# Designing a minibinder against Mesomycoplasma thioredoxin

The target is thioredoxin from Mesomycoplasma.

Target sequence: MPTFNLSTTEEILSKIKSSKAAILVFHQPGCGMCVMFDTTIEETSAQYPELDIIRFNIRENIQYAREEGITGTPTTFFYKDGKLVAKEIGYFKIEKMSAILKEKSIF

Starting binder sequence: NEEIRRLKREVRRRAREFLEEYGDEAEEGDDFLLGAQIRLIKEHGEEFIGMIDDLEEMKRFKRYFLRDLENLKEEVEERRRRQ

Computed backbone of the complex, before any changes:
Amino acid sequence: MPTFNLSTTEEILSKIKSSKAAILVFHQPGCGMCVMFDTTIEETSAQYPELDIIRFNIRENIQYAREEGITGTPTTFFYKDGKLVAKEIGYFKIEKMSAILKEKSIF
Amino acid sequence: NEEIRRLKREVRRRAREFLEEYGDEAEEGDDFLLGAQIRLIKEHGEEFIGMIDDLEEMKRFKRYFLRDLENLKEEVEERRRRQ
Repeated sequence: MPTFNLSTTEEILSKIKSSKAAILVFHQPGCGMCVMFDTTIEETSAQYPELDIIRFNIRENIQYAREEGITGTPTTFFYKDGKLVAKEIGYFKIEKMSAILKEKSIF
Repeated sequence: NEEIRRLKREVRRRAREFLEEYGDEAEEGDDFLLGAQIRLIKEHGEEFIGMIDDLEEMKRFKRYFLRDLENLKEEVEERRRRQ
């Protein structure tokens, strides 16, 4: 169950490039919606053990968050074969997570 | 469920009150993170509230969401005091 906590731009981009399927979750301390979303992430990890889940605390690299155009936390970017295929802003449940993964042919 | 609807009304009211006082802070200053989080609530908060359909989840959501509003309020008030 590969969940990664990465903070440098190089680490994040390298992991995305090397993953067949990944999500990048932008979060930060003191974000209650991020705490709510952790439940969805745990369910996602359990249901999709081959999905690489990258957790990125935006306070550790604000410049990368700004360059990626983040407009709040939590935010989830979806990657297939290293390419961004979807973005979802805010909290959502496992049902929507599964629907996006299927719709974008990630699984 | 009537209790979920009651809790949603309360959270919606608190969000509206927060945005009436602090919503314009999303567009001011160089504090990227503060502004972005206020903007997220302004643009997407109703969607977050509306998706909750379980009572225990709604109670948990209310607790964390209102705490987020209070933390943001304190950050804005602190910034105002430094000006």

Every structure and binding outcome here is a computed prediction, with no affinity measurement behind it.

## The contact faces of binder helices 2 and 3

Q: Would you keep or drop a candidate with the swap F61Y in binder helix 3?

A: Drop it; predicted binding suffers. Both rings lie against target M33 and M36, so the contacts do not explain the decline. One possibility is that tyrosine's hydroxyl is poorly accommodated beside these nonpolar methionines.

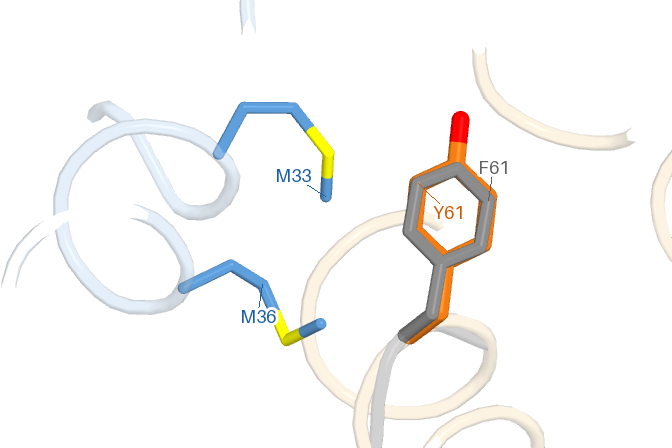
F61Y beside target M33 and M36, with the old side chain in gray, the new one in orange and target residues in blue. In every panel, a dashed line is a polar contact in that particular model; a bond that most other predictions lack is treated as absent in the text.

Q: In which direction do Q37K and L40M, both in helix 2, push predicted binding?

A: Upward, and this candidate becomes the working design. Binder Q37 gives up its hydrogen bonds to target T73, while the lysine lies along target Q28 and G30 and hydrogen-bonds to the P29 backbone. Binder M40 keeps leucine's contacts with target G72 and I89 and adds T73 and G90, perhaps because its flexible chain follows the surface better. Binder R39 also gains a hydrogen bond to the target T71 backbone. Neither swap can be credited alone.

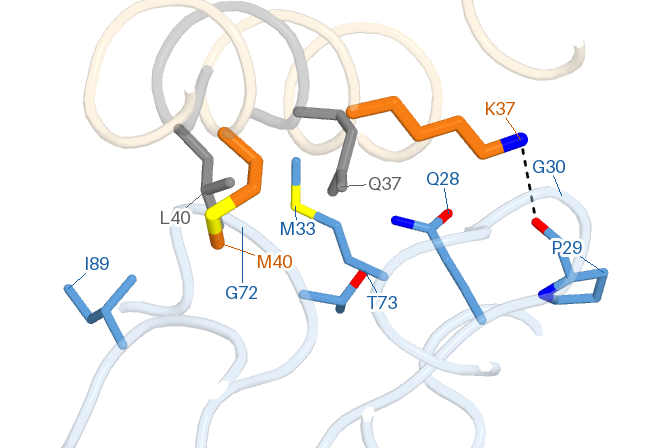
Q37K and L40M with target Q28, P29, G30, M33, G72, T73 and I89.

Q: Is a candidate with F32Y in helix 2 and R60H in helix 3 expected to keep, gain or lose binding?

A: It is likely to lose binding. Binder Y32 retains phenylalanine's contacts with target I62, A65 and R66 and adds a hydrogen bond to the I70 backbone. Binder H60 touches target M36, as arginine does. The contacts leave the loss unexplained, though a new hydrogen bond may not repay the cost of taking a hydroxyl out of water.

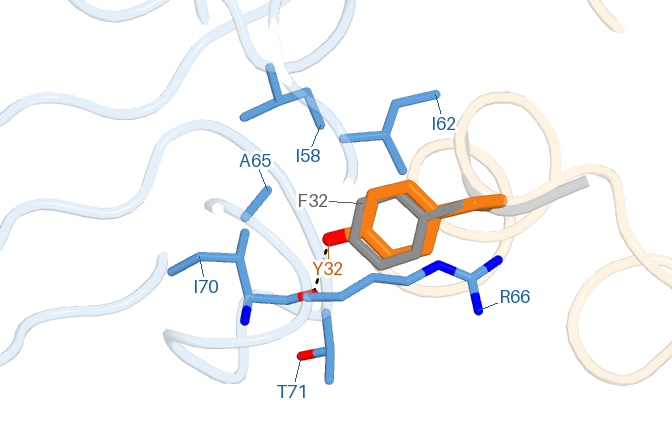
F32Y with target I58, I62, A65, R66, I70 and T71.

## The binder loop and its neighbors

Q: How does a candidate with D53E, in the loop between helices 2 and 3, and F61H compare with the working design?

A: It probably underperforms. Binder D53 forms a salt bridge with target K93, whereas the longer glutamate finds no lasting partner despite having the same charge. At binder position 61, contact shifts from target M36 to M33. As with tyrosine, a more polar ring may suit the methionines poorly, but either swap could be responsible.

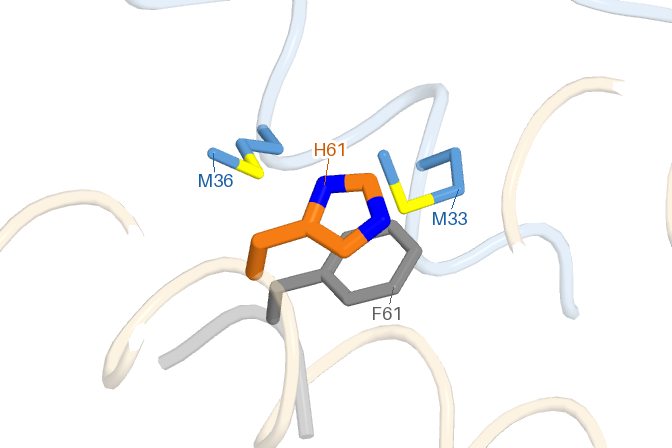
F61H with target M33 and M36.

Q: What do you predict for target engagement with F48L in helix 2 and I52F in the loop?

A: Probably stronger engagement, and both swaps enter the working design. Binder L48 stays against target M33 and trades G90 for Y91. Binder I52 only grazes target K93, but phenylalanine rests against M36, Y91 and K93. This broader nonpolar contact plausibly outweighs what is lost, including binder D53's salt bridge to target K93 and binder E57's hydrogen bond to target Y91.

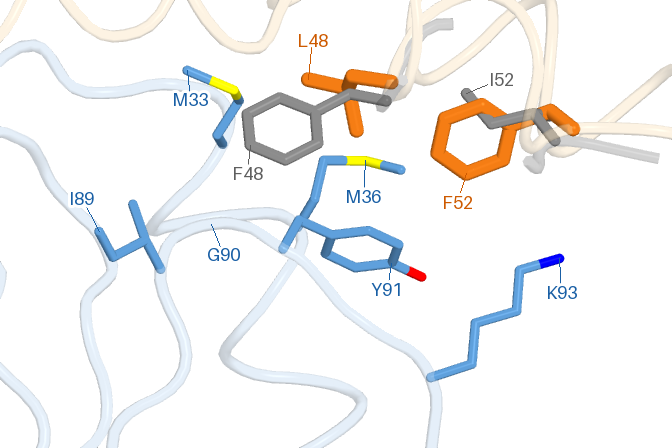
F48L and I52F with target M33, M36, I89, G90, Y91 and K93.

## Along the two binder helices

Q: Should a candidate carrying F32D and R60M be kept or dropped?

A: Drop it; predicted binding suffers badly. In the working design, binder F32 nestles among target I62, A65, R66 and I70, and binder R60 touches target M36. The candidate cannot be placed reliably on the target, so its contacts are unknown. Putting a small, charged side chain on a largely nonpolar patch is a plausible cause, although R60M may contribute.

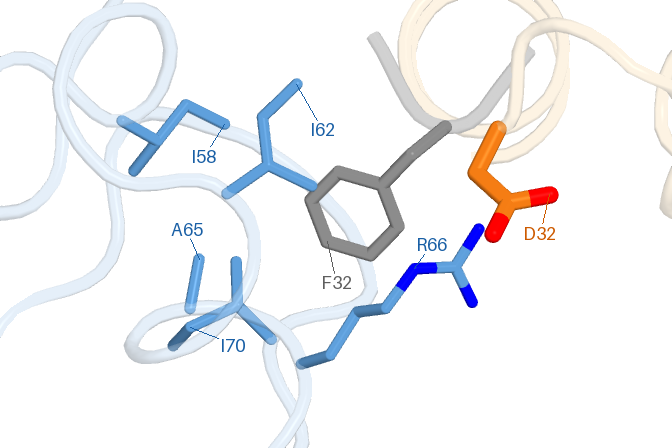
F32D, laid onto the earlier design's pose, with target I58, I62, A65, R66 and I70.

Q: Which way do E57P and D68S, both in helix 3, move predicted binding?

A: Sharply downward. Proline removes binder E57's salt bridge to target K93 and, lacking a backbone NH, may also disturb the helix. Binder D68 touches target C31 and hydrogen-bonds to the G32 backbone, while serine only brushes G32. Aspartate often suits the exposed NH groups at the start of a helix, which is where target G32 sits. Both losses could matter.

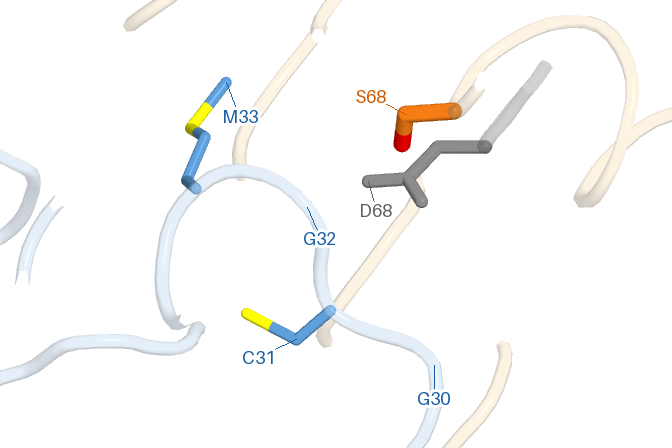
D68S with target G30, C31, G32 and M33.

Q: Would you expect L33I and K37R, in helix 2, to preserve, raise or lower binding?

A: They are likely to lower it greatly. Binder I33 meets the same target residues as leucine: I58, R59 and I62. Binder R37 moves its backbone hydrogen bond from target P29 to G30 and brings its positive charge near target R59. Binder R39 also loses its bond to the target T71 backbone. Charge repulsion is a reasonable suspect, but isoleucine's weaker preference for helices could contribute too.

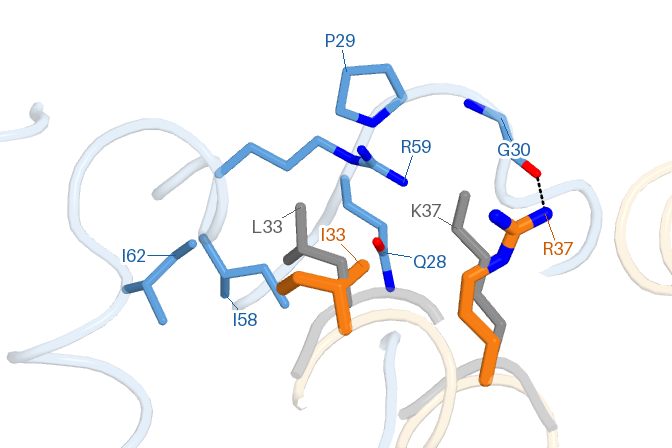
L33I and K37R with target Q28, P29, G30, I58, R59 and I62.

Q: How do H44E and G50A, both in helix 2, measure up against the working design?

A: The candidate probably about matches it, and neither swap is carried forward. Binder H44 leans on target I89, which glutamate scarcely reaches. Binder position 50 has no persistent target contact as either glycine or alanine. The histidine's contact seems to matter little, unless alanine's helix preference offsets its loss.

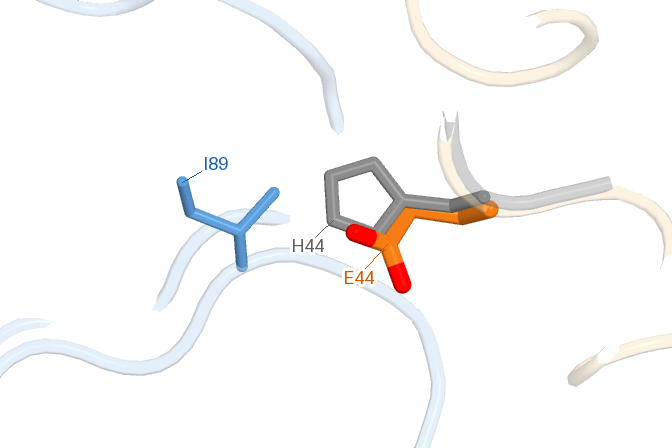
H44E beside target I89.

Q: What happens to predicted engagement when F32D is paired with D68K?

A: It probably becomes far weaker, and no dependable bound arrangement emerges. The swaps remove the binder ring that rests among target I62, A65, R66 and I70, along with the aspartate that bonds to the target G32 backbone. Both F32D candidates fare very poorly, which casts suspicion on that swap, though each has a second change.

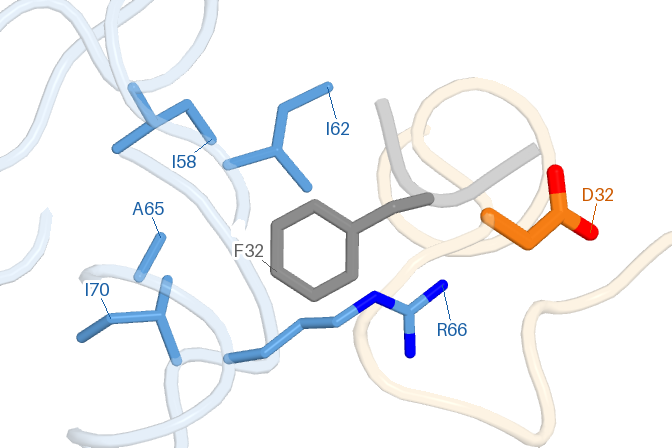
F32D, placed on the earlier design's pose, with target I58, I62, A65, R66 and I70.

## Binder position 64

Q: Would you keep or drop Y64F in helix 3?

A: Either way; predicted binding hardly shifts, and the working design retains tyrosine. Both rings cover target G32, V35 and M36, and binder F61 regains contact with M36. The hydroxyl appears to contribute little here.

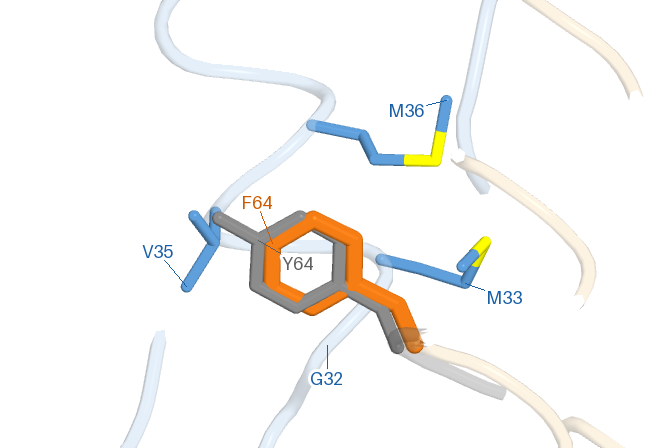
Y64F with target G32, M33, V35 and M36.

Q: In which direction does Y64T push predicted binding?

A: Nowhere much, so tyrosine stays again. Threonine keeps contact with target G32 and M36 and exchanges V35 for M33. Binder F61 picks up target M36 as binder R60 lets go of it. Together with Y64F, this suggests that the position needs neither a hydroxyl nor a ring.

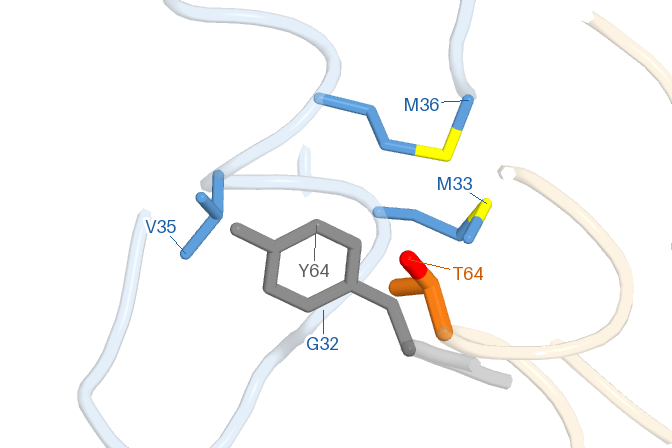
Y64T with target G32, M33, V35 and M36.

## Binder helix 2

Q: Is the candidate with F32L and R39K expected to keep, gain or lose binding?

A: It is likely to lose a great deal. Binder L32 touches only target I62, giving up the ring's contacts with A65, R66 and I70. Binder R39 lies against target T71 and hydrogen-bonds to its backbone, while lysine makes no lasting contact. Each swap preserves chemical class, so shape and hydrogen-bonding geometry probably matter, though the two effects cannot be separated.

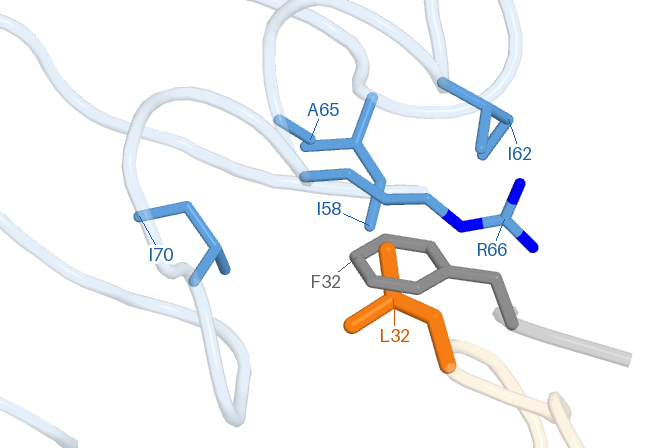
F32L with target I58, I62, A65, R66 and I70.

Q: How does F32Y combined with K37E compare with the working design?

A: It probably underperforms. Binder Y32 again hydrogen-bonds to the target I70 backbone, but its ring keeps contact only with R66. Binder E37 hydrogen-bonds to target Q28 while losing lysine's contacts with P29 and G30. Nearby, binder L33 leaves target R59 and I62, and binder R39 loses its bond to target T71. The new polar contacts apparently do not compensate for this looser fit.

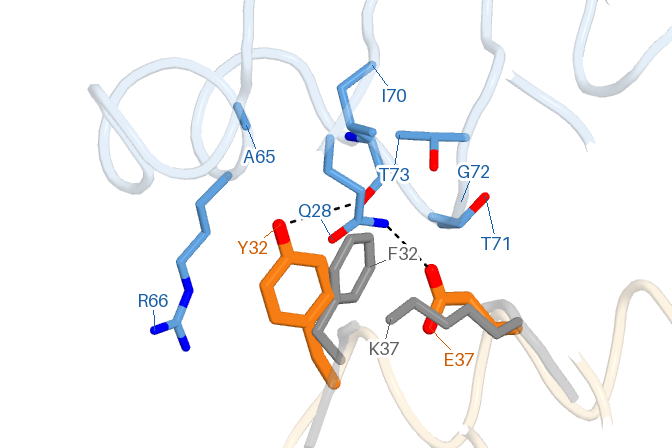
F32Y and K37E, with the old binder laid onto the new pose, near target Q28, A65, R66, I70, T71, G72 and T73.

Q: What do you predict for engagement with L48V alone?

A: Probably stronger engagement, and valine joins the working design. It touches target M33 and Y91 just as leucine does. Binder F61 regains target M36, while binder F52 loses target K93 and binder Y64 loses target G32 and M36. These contacts do not clearly explain the gain; a smaller side chain may let its neighbors settle more comfortably.

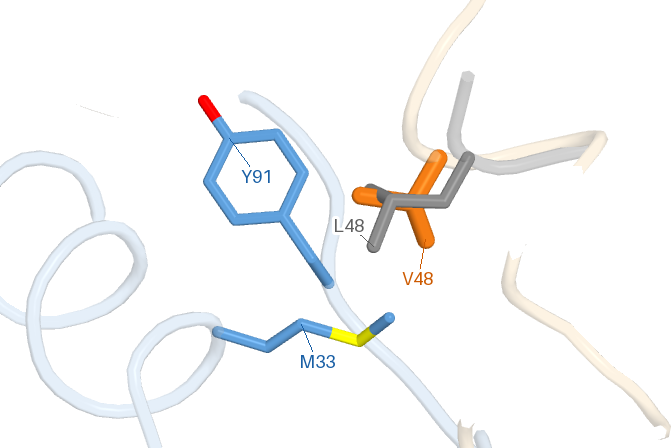
L48V with target M33 and Y91.

## Binder helix 3 and the adjoining loop

Q: Would you keep or drop F65I together with D68V, both in helix 3?

A: Drop them; predicted binding suffers. Binder F65 rests on target M33, which isoleucine hardly reaches. Binder V68 touches target G32, but its side chain cannot accept the backbone hydrogen bond that aspartate does, and the C31 contact disappears. Binder F52 also loses target Y91. Reduced nonpolar cover and the missing bond may both contribute.

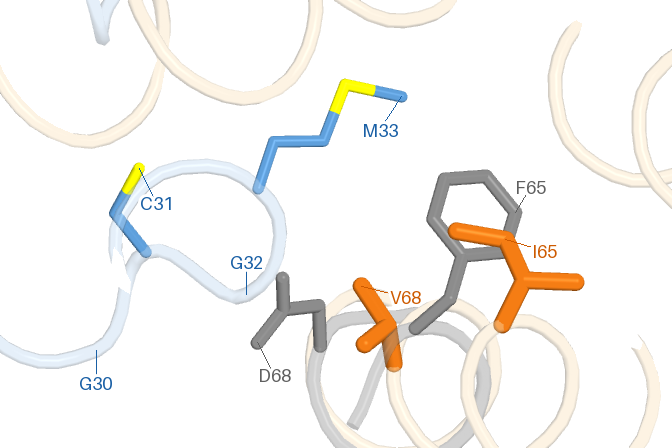
F65I and D68V with target G30, C31, G32 and M33.

Q: Which way does F52H, in the loop, move predicted binding?

A: Steeply downward. Binder F52 spans target M36 and Y91, while histidine keeps only Y91. Hydrogen bonds from binder G29 to target R66 and from binder K37 to target P29 vanish as well. Since this swap comes alone, it suggests that a large nonpolar ring here helps seat the whole binder.

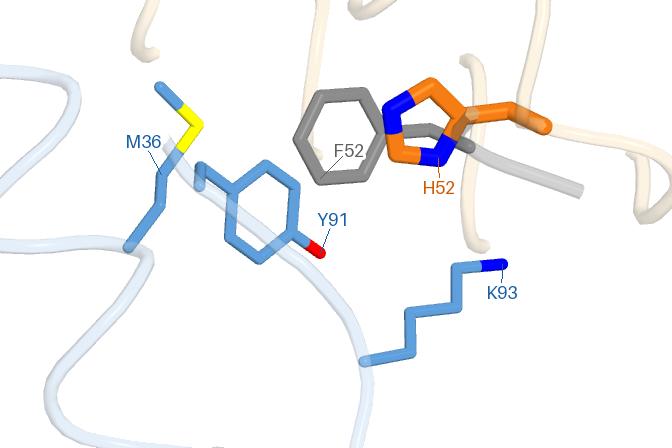
F52H with target M36, Y91 and K93.

## The assembled interface

The best design overall is the L48V candidate, which differs from the start by Q37K, L40M, F48V and I52F. It is predicted to bind far better than the starting binder, and its interface is modelled with confidence.

Final binder sequence: NEEIRRLKREVRRRAREFLEEYGDEAEEGDDFLLGAKIRMIKEHGEEVIGMFDDLEEMKRFKRYFLRDLENLKEEVEERRRRQ

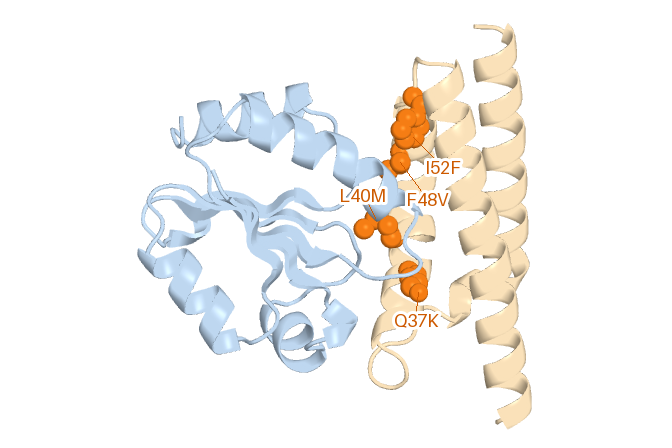
The whole final complex, with the target in pale blue, the binder in pale orange and side chains that differ from the start as orange spheres.

## What this target wants from a binder

The predictions favor nonpolar cover over target M33, M36 and Y91. The clearest evidence, from single swaps, supports phenylalanine at binder positions 52 and 61 and a compact valine at 48. Paired swaps also support binder F65 on target M33, a flexible M40 across target G72, T73, I89 and G90, and F32 on the target patch formed by I58, I62, A65, R66 and I70, with binder L33 alongside.

The favored polar contacts mostly reach the target's backbone: binder K37 to P29, R39 to T71 and D68 to G32. Binder E57 adds a salt bridge to target K93. These preferences are less certain, because each comes from paired swaps. Binder position 64 appears tolerant, and 44 and 50 may be too.

The predictions argue against more polar rings at binder positions 52 and 61. More tentatively, they disfavor shrinking F32 or making it polar, placing arginine at 37 near target R59, putting proline at 57, and removing the aspartate at 68.